Q: The target is the TFIIB-type zinc ribbon-containing protein from Bacillaceae. Its sequence is: MNCLCEQNGTFDLKVEGDVGADPIWCDVCGHNLDLEEFPLSNELKNDLMEWAGKYGEWIDLDVDRLIPNGVEMEEEHNKQGEQLTEKVKEELKGKYRIRFSRSTMARSYANKSVSKYR
The starting binder is: SNADELLKKLGLSPEQIEKVKDILIEAGKLIAEGKKNYKDAIDWVVEKLKELGVDITSESTLLQIKKYVFRAKKYFGKGIHYREEILEIFRQ

Here is the predicted structure of the unmutated complex.
Amino acid sequence: MNCLCEQNGTFDLKVEGDVGADPIWCDVCGHNLDLEEFPLSNELKNDLMEWAGKYGEWIDLDVDRLIPNGVEMEEEHNKQGEQLTEKVKEELKGKYRIRFSRSTMARSYANKSVSKYR
Amino acid sequence: SNADELLKKLGLSPEQIEKVKDILIEAGKLIAEGKKNYKDAIDWVVEKLKELGVDITSESTLLQIKKYVFRAKKYFGKGIHYREEILEIFRQ
């Protein structure tokens, strides 16, 4: 798998959400990798893309605010991401070192709101 | 919302909107060609927008910018290279 690392590829991957991005990244240089190039089942690729497509739904983009249960939505999204990451590890059969990287965006929005109170 | 609505809300003229679209497409191309990693490409976009007088001050605007950059990256990854075809990323 090609990335920007010095040695023409990576064996260290992370599963992480970001708006519009494929869910698998090089854990060394941060390059967003093409999910279609991984030898994963079509079912798991579809599940990963559906999961990735929900990233950021806890933020109302029009008014730049956390939706009412946004922290809980992000936590559930993180839990689903962890489960999918275990499936990715199983299907790739130890070829890569893989970790899940949690989203903390909703917590950041919630903290900004709390910090405005006296 | 689509990119035109976002960029009009930031106060951009139609000419400036087209320049921003070109910046977003180029960032996606740089990622797809392996010339920039994700972080460097987004930092580059933020700096290019500042040069146009666009200061991104909200996380939701940044998220929408990231969305368009990654859509462009995916189009280049599929072998789509003509600007007119890539402009479809901004209509959704």
């Amino acid at each position: 798998m090609n990335c920007l690392c010095e040695q023409n590829g990576t064996f260290d991957l992370k599963v992480e959400g970001d708006v519009g991005a494929d869910p698998i990244w090089c854990d060394v240089c941060g390059h967003n990798l093409d999910l279609e190039e991984f030898p994963l089942s079509n079912e798991l690729k579809n599940d990963l893309m559906e999961w990735a497509g929900k990233y950021g739904e806890w933020i109302d983009l029009d008014v730049d605010r956390l939706i009412p249960n946004g922290v809980e939505m992000e936590e559930e999204h993180n839990k689903q991401g962890e489960q999918l990451t275990e499936k990715v590890k199983e299907e790739l059969k130890g070829k890569y070192r893989i970790r899940f990287s949690r989203s903390t965006m909703a917590r950041s929005y919630a903290n900004k709101s709390v910090s405005k109170y006296r | 919302s689509n990119a035109d609505e976002l960029l009009k809300k930031l106060g951009l003229s139609p000419e400036q909107i087209e320049k921003v679209k070109d910046i977003l497409i180029e960032a996606g191309k740089l990622i797809a060609e392996g010339k920039k990693n994700y972080k460097d490409a987004i930092d580059w976009v933020v700096e290019k927008l500042k040069e146009l007088g666009v200061d991104i001050t909200s996380e939701s605007t940044l998220l929408q910018i990231k969305k368009y950059v990654f859509r462009a990256k995916k189009y280049f990854g599929k072998g789509i290279h003509y600007r007119e075809e890539i402009l479809e990323i901004f209509r959704q």
Everything said here about structure or binding comes out of a model; none of it has been measured in a laboratory.

Q: The first step is K66V + K74H, set against the incumbent, meaning the best design so far. Both lysines sit on the binder's helix 4, where Lys66 forms a salt bridge with target Asp18 and Lys74 one with target Asp22. Which is predicted to bind more tightly, the variant or the incumbent?

A: The incumbent is, so it stays. The variant's pose is too uncertain to read new contacts from. Both swaps remove a positive charge that faced an acidic target residue, which probably hurts, though the pair can't show which loss matters more.

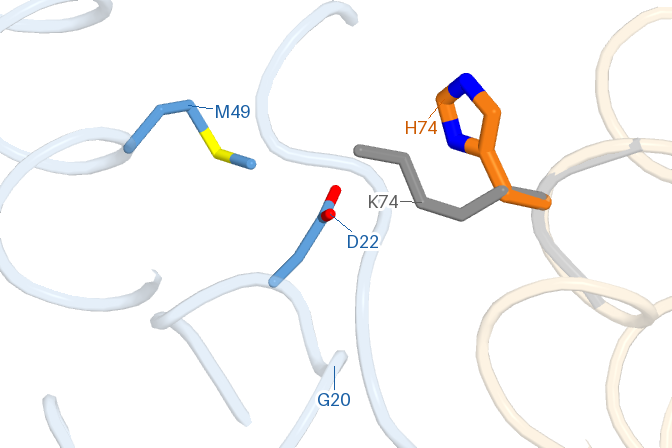
K74H, laid onto the earlier design's pose, with target Gly20, Asp22 and Met49; old side chain gray, new one orange, target residues blue. Each close-up shows one of several predicted models, with close polar atoms joined by dashes; the text goes by what most predictions agree on, which may be fewer bonds.

Q: Next is G77K, also on helix 4. Gly77 has no steady contact with the target. What is the likely effect?

A: A gain in predicted binding, so G77K is carried forward. Lys77 now packs against target Asp34, and opposite charges probably help. Elsewhere, binder Asn37 gains packing on target His31, while Lys73 loses a hydrogen bond to the backbone of target Asn32.

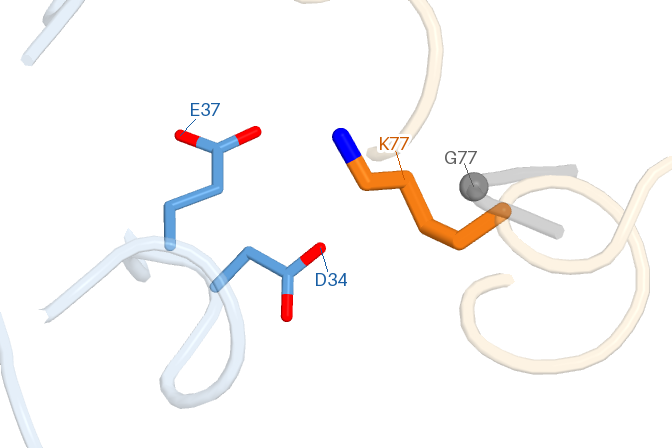
G77K beside target Asp34 and Glu37.

Q: Then K36Y, in a binder loop. Lys36 only grazes target Leu4 and His31. Might the variant be expected to bind more poorly?

A: No, predicted binding is about the same, and the incumbent stays. Tyr36 makes the same glancing contacts, so the larger aromatic ring seems to find little to hold. Asn37 does lose its packing on His31, without a visible cost.

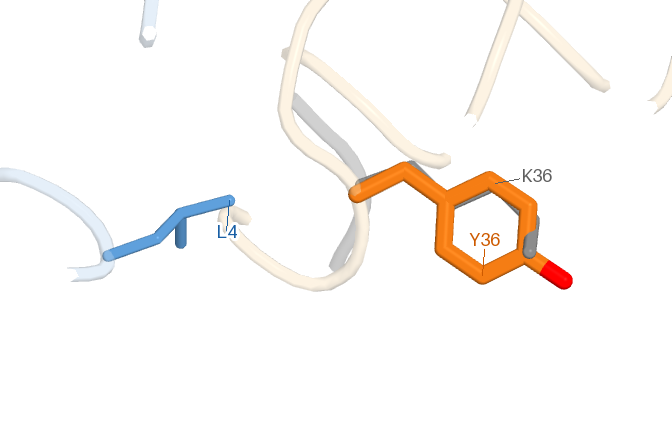
K36Y beside target Leu4.

Q: The next swap is K9N, on helix 1. Lys9 has a slight contact with target Asp62. Does the variant enhance predicted binding?

A: No, it reduces it, and the incumbent is kept. The model gives no trustworthy placement for Asn9. Losing a positive charge near an acidic residue may be the reason, even though the original contact was small.

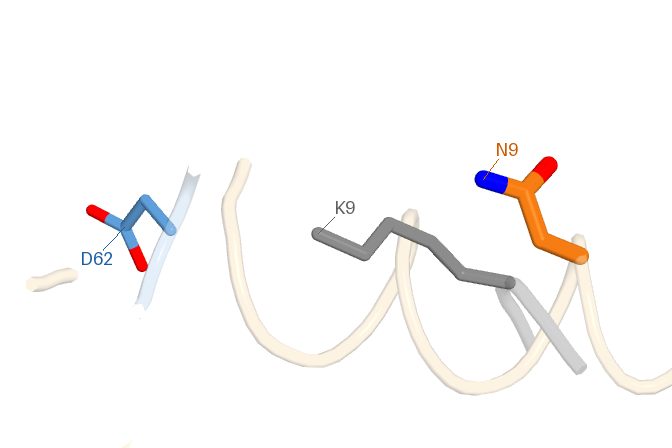
K9N beside target Asp62.

Q: Now K73L, on helix 4. Lys73 hydrogen-bonds to target Asn32. Compare the variant with the incumbent: which is predicted to bind more tightly?

A: The incumbent, by a wide margin, so the swap is dropped. The variant's pose can't be relied on. Leucine's side chain can't hydrogen-bond, which probably leaves polar Asn32 without its partner.

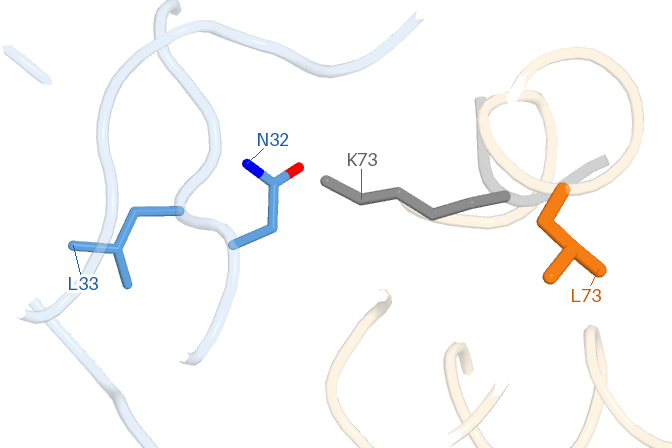
K73L, laid onto the earlier design's pose, beside target Asn32 and Leu33.

Q: The next step is E59R + L62Y, both on helix 4. Glu59 packs on target Tyr109, and Leu62 has no steady target contact. What is the likely effect?

A: A predicted gain, and both swaps are carried forward. Arg59 keeps the packing on Tyr109 and adds a hydrogen bond to target Ser108, despite lying near the like-charged target Lys112. Tyr62 still has no steady contact, and binder Lys66 gains packing on target Val19. The new hydrogen bond may contribute, but the two swaps aren't separated.

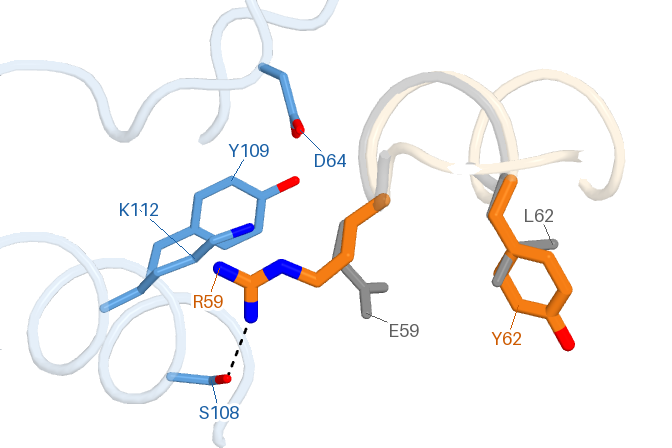
E59R and L62Y, with target Asp64, Ser108, Tyr109 and Lys112.

Q: K36L returns to the loop position where lysine only grazes target Leu4 and His31. Might this variant be expected to bind more poorly?

A: No, binding is predicted to be similar, and the incumbent stays. Leu36 has the same faint contacts. With tyrosine and leucine both making little difference, this position looks like one the target hardly senses.

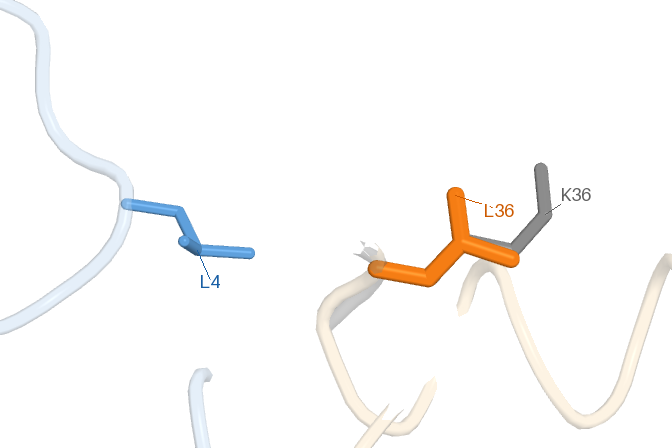
K36L beside target Leu4.

Q: Next comes K35I + Y38P. Lys35, in the loop, just reaches target Leu4. Tyr38, on helix 3, hydrogen-bonds to target Asp18 and packs on target Trp25. Does the variant enhance predicted binding?

A: Yes, by a large amount, and both swaps are carried forward. Pro38 gives up the hydrogen bond but packs on Trp25 and His31, while Ile35 has no steady contact. Binder Lys66 gains packing on Asp18, and Lys73 regains its hydrogen bond to the backbone of Asn32. These changes don't clearly account for so large a gain, nor do they say which swap drives it.

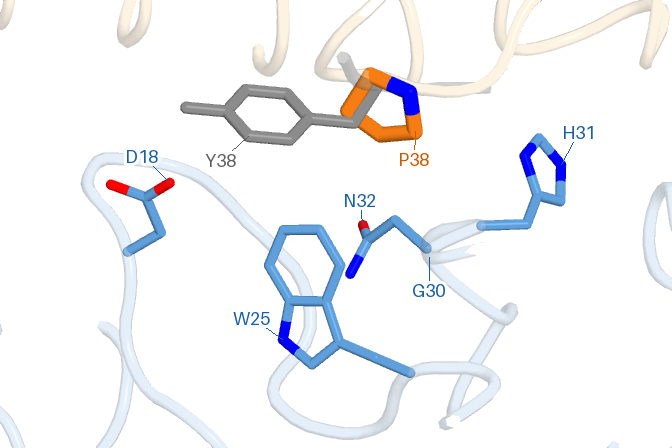
Y38P, with target Asp18, Trp25, Gly30, His31 and Asn32.

Q: The next step is R59H + F70M, both on helix 4. In the incumbent, Arg59 packs on target Tyr109 and Ser115 and hydrogen-bonds to Ser115. Phe70 packs on target Gly20, Ala21, Trp25 and Asn32. Which is predicted to bind more tightly?

A: Neither; they look equivalent, and the incumbent stays. His59 packs on target Met105 and Tyr109, hydrogen-bonds to Tyr109, and makes a backbone hydrogen bond to target Asp64. Met70 keeps its contacts except Trp25. Binder Ser58 gains packing on Asp64, while Lys73 loses its hydrogen bond to Asn32's backbone. Gains and losses may roughly cancel.

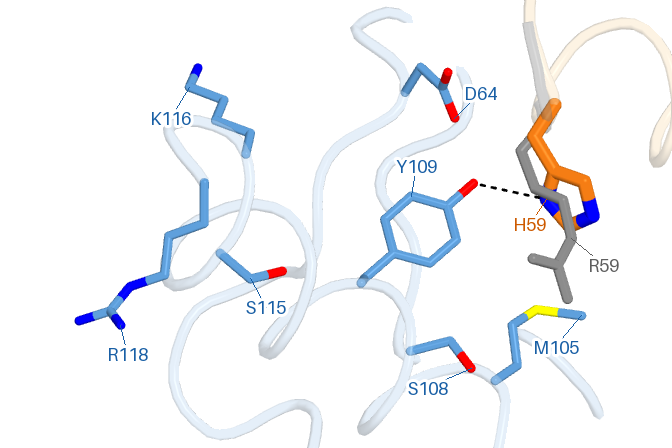
R59H, with target Asp64, Met105, Ser108, Tyr109, Ser115, Lys116 and Arg118.

Q: Now R59F + K77N, again on helix 4. Arg59 has the Tyr109 and Ser115 contacts just described, and Lys77 packs on target Asp34. What is the likely effect?

A: No real change is predicted, and the incumbent stays. Phe59 packs on Met105 and Tyr109, perhaps making up for the lost hydrogen bond with nonpolar contact. Asn77 still packs on Asp34, and binder Lys73 gains a salt bridge with Asp22 and packing on Asn32.

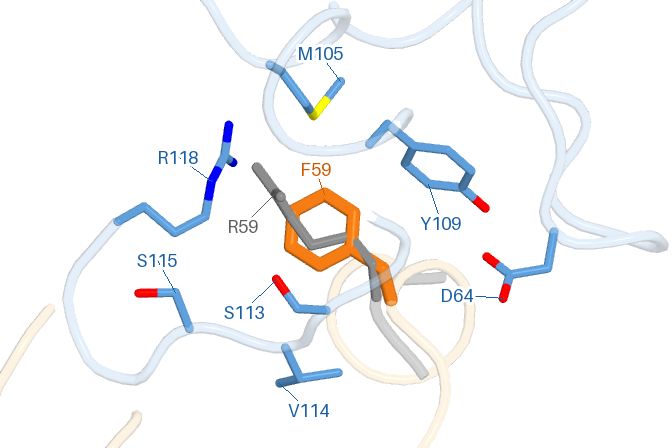
R59F, with target Asp64, Met105, Tyr109, Ser113, Val114, Ser115 and Arg118.

Q: E33S is on helix 2, where Glu33 has no steady target contact. Might the variant be expected to bind more poorly?

A: No, predicted binding is similar, and the incumbent stays. Ser33 has no steady contact either, which fits a position that plays little direct part in the interface.

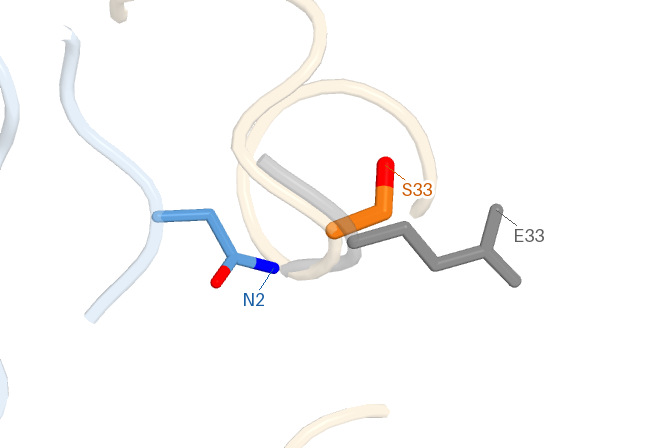
E33S beside target Asn2.

Q: Next is K66M on helix 4. Lys66 packs on target Asp18 and Val19 and forms a salt bridge with Asp18. Does the variant enhance predicted binding?

A: No, it reduces it sharply, and the swap is dropped. Met66 only brushes Asp18 and Val19. Methionine is long but uncharged, so the likely loss is the salt bridge.

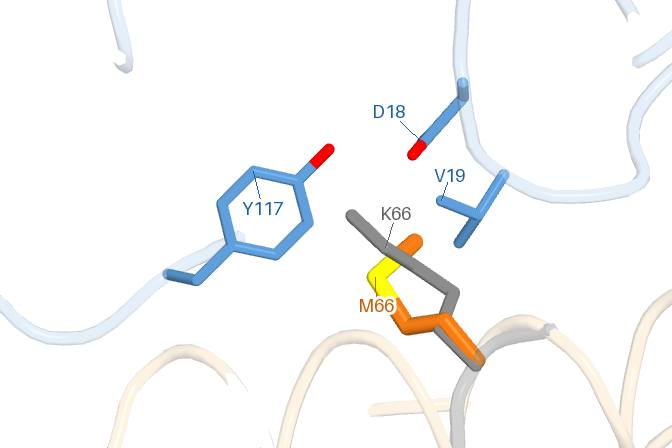
K66M, with target Asp18, Val19 and Tyr117.

Q: Then Y62P + K77E, both on helix 4. Tyr62 has no steady target contact, and Lys77 packs on target Asp34. Which is predicted to bind more tightly, the variant or the incumbent?

A: The incumbent, by a large margin, so it stays. Glu77 still packs on Asp34 but now sits near two like charges, Asp22 and Asp34. Pro62 has no steady contact, and binder Lys74 gains a salt bridge with Asp34. Charge repulsion or a proline within the helix could be to blame; the pair leaves that open.

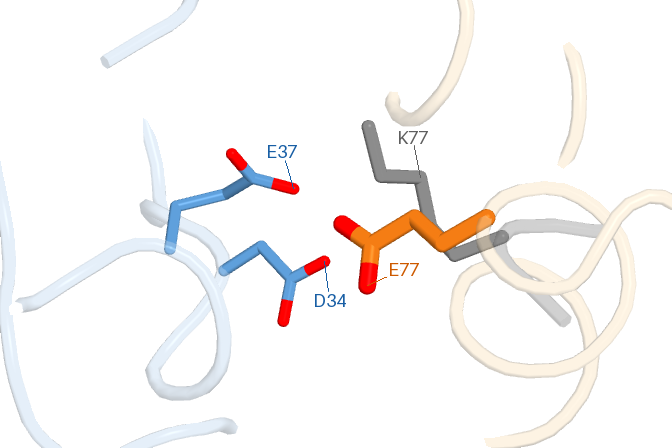
K77E beside target Asp34 and Glu37.

Q: K9A + L63Q comes next. Lys9, on helix 1, grazes target Asp62. Leu63, on helix 4, packs on target Val19, Leu61 and Met105. What is the likely effect?

A: A loss in predicted binding, so the incumbent stays. Gln63 keeps only the Met105 packing, and Ala9 has no steady contact. Binder Gln64 gains a hydrogen bond to the backbone of Leu61, which doesn't rescue the variant. A polar side chain probably suits this nonpolar patch poorly, but losing Lys9 may also count.

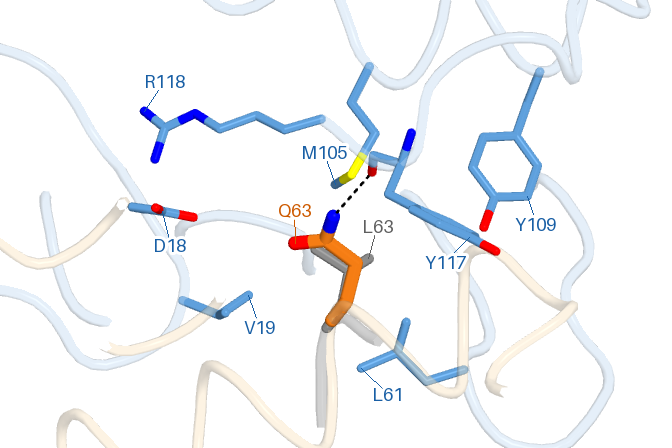
L63Q, with target Asp18, Val19, Leu61, Met105, Tyr109, Tyr117 and Arg118.

Q: F70N now changes helix 4's Phe70 alone, which packs on target Gly20, Ala21, Trp25 and Asn32. Might the variant be expected to bind more poorly?

A: Yes, poorer binding is predicted, and the incumbent stays. Asn70 packs on Gly20 and Ala21 and hydrogen-bonds to the backbone of Val19, but loses Trp25 and Asn32. The smaller, polar side chain probably can't replace the aromatic packing.

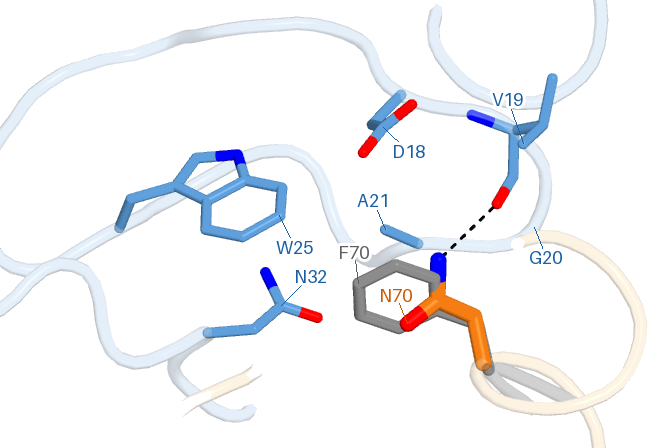
F70N, with target Asp18, Val19, Gly20, Ala21, Trp25 and Asn32.

Q: R59F + F70M alters two helix 4 positions together. Arg59 packs on target Tyr109 and Ser115 and hydrogen-bonds to Ser115; Phe70 has the four contacts just named. Does the variant enhance predicted binding?

A: No, it reduces it, and the incumbent stays. Phe59 packs on Met105, Tyr109 and Tyr117. Met70 loses Trp25, and binder Lys73 loses its hydrogen bond to Asn32's backbone. Each swap appeared earlier with a different partner at no clear cost, so the contacts don't fully explain why this pairing does worse.

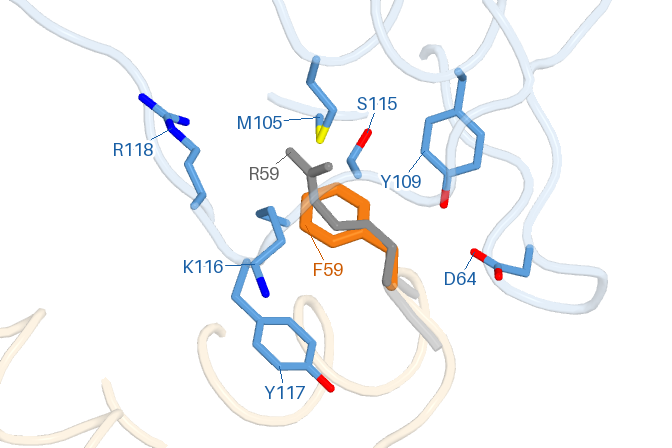
R59F, with target Asp64, Met105, Tyr109, Ser115, Lys116, Tyr117 and Arg118.

Q: Next, I56L + Y62V. Ile56, in a loop, grazes target Tyr117, and helix 4's Tyr62 has no steady contact. Which is predicted to bind more tightly?

A: Neither; the two look equivalent, and the incumbent stays. Leu56 and Val62 both lack steady contacts, while binder Ser58 gains a hydrogen bond to Asp64. Two side chains that touched so little probably had little to lose.

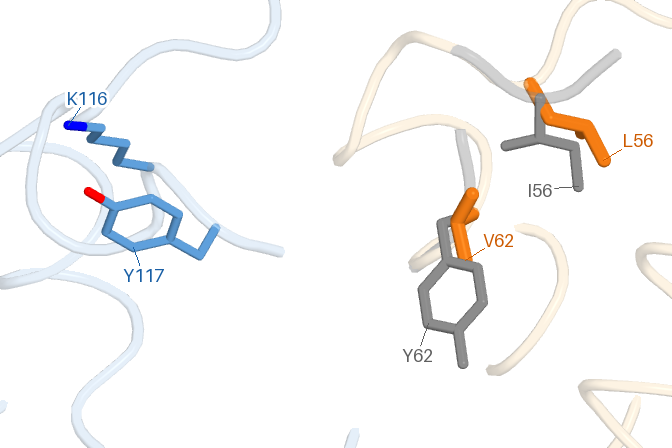
Y62V and I56L, with target Lys116 and Tyr117.

Q: R59P + F70S follows on helix 4. It replaces Arg59, with its Tyr109 and Ser115 contacts, and Phe70, with its packing on Gly20, Ala21, Trp25 and Asn32. What is the likely effect?

A: A large predicted loss, so the incumbent stays. The pose is too uncertain to interpret. Proline tends to disrupt helices and serine is too small to replace phenylalanine's packing; either could be responsible.

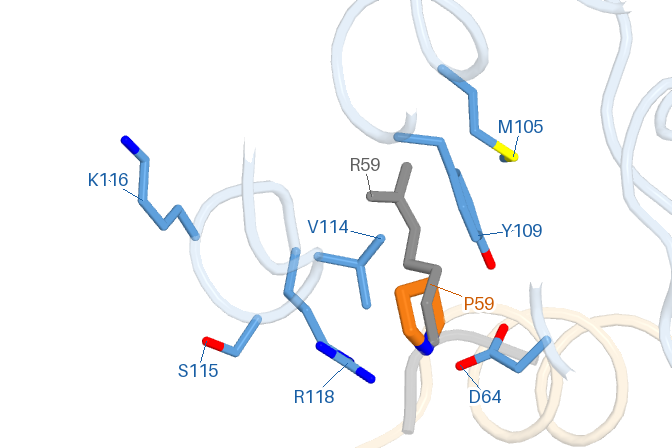
R59P, with target Asp64, Met105, Tyr109, Val114, Ser115, Lys116 and Arg118.

Q: L63A changes helix 4's Leu63 alone, which packs on target Val19, Leu61 and Met105. Might the variant be expected to bind more poorly?

A: Yes, much poorer binding is predicted, and the incumbent stays. Ala63 only skims the same three residues, probably because its side chain is too short to fill the space.

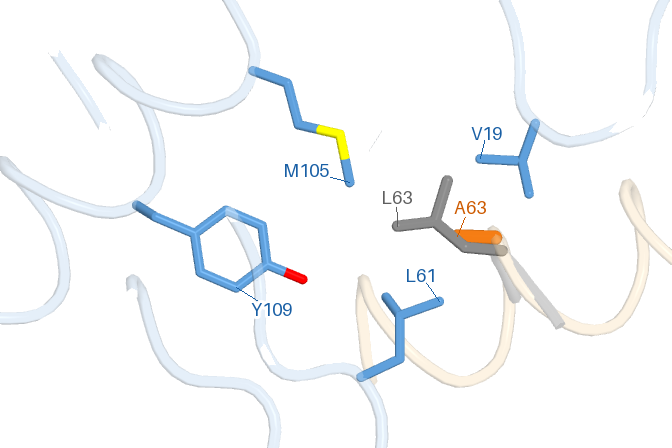
L63A, with target Val19, Leu61, Met105 and Tyr109.

Q: Which design stands at the end?

A: The one carrying G77K, E59R + L62Y and K35I + Y38P, predicted to bind far better than the start. Its sequence is: SNADELLKKLGLSPEQIEKVKDILIEAGKLIAEGIKNPKDAIDWVVEKLKELGVDITSRSTYLQIKKYVFRAKKYFKKGIHYREEILEIFRQ

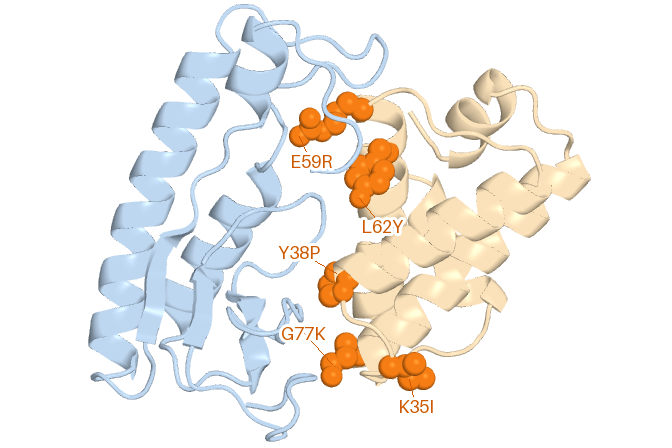
The whole final complex, target pale blue and binder pale orange, with side chains that differ from the start as orange spheres.

Q: What does this target want from a binder?

A: The predictions favor a helix 4 that sets lysines against the target's acidic residues and nonpolar side chains between them. Lys66 should stay, to pair with Asp18: methionine alone costs a great deal. Lys73 should stay for Asn32, since leucine fails badly. Lys74 pairs with Asp22, but was tested only alongside a change at 66. Position 77, near Asp34, favors lysine over glycine; asparagine looks tolerable in a pair, while glutamate is best avoided, though it was tried only with a proline at 62.

Leu63 needs to remain a sizeable nonpolar residue for Val19, Leu61 and Met105. Position 70 favors phenylalanine, against Trp25 and its neighbors; asparagine is worse, and methionine's result depends on its partner. Position 59 accepts arginine, and histidine or phenylalanine in some pairings, but proline is a risk. Pro38 came with a large gain, shared with Ile35 and unresolved. Lys9 is worth keeping near Asp62, despite its faint contact. Positions 33 and 36 seem free to vary.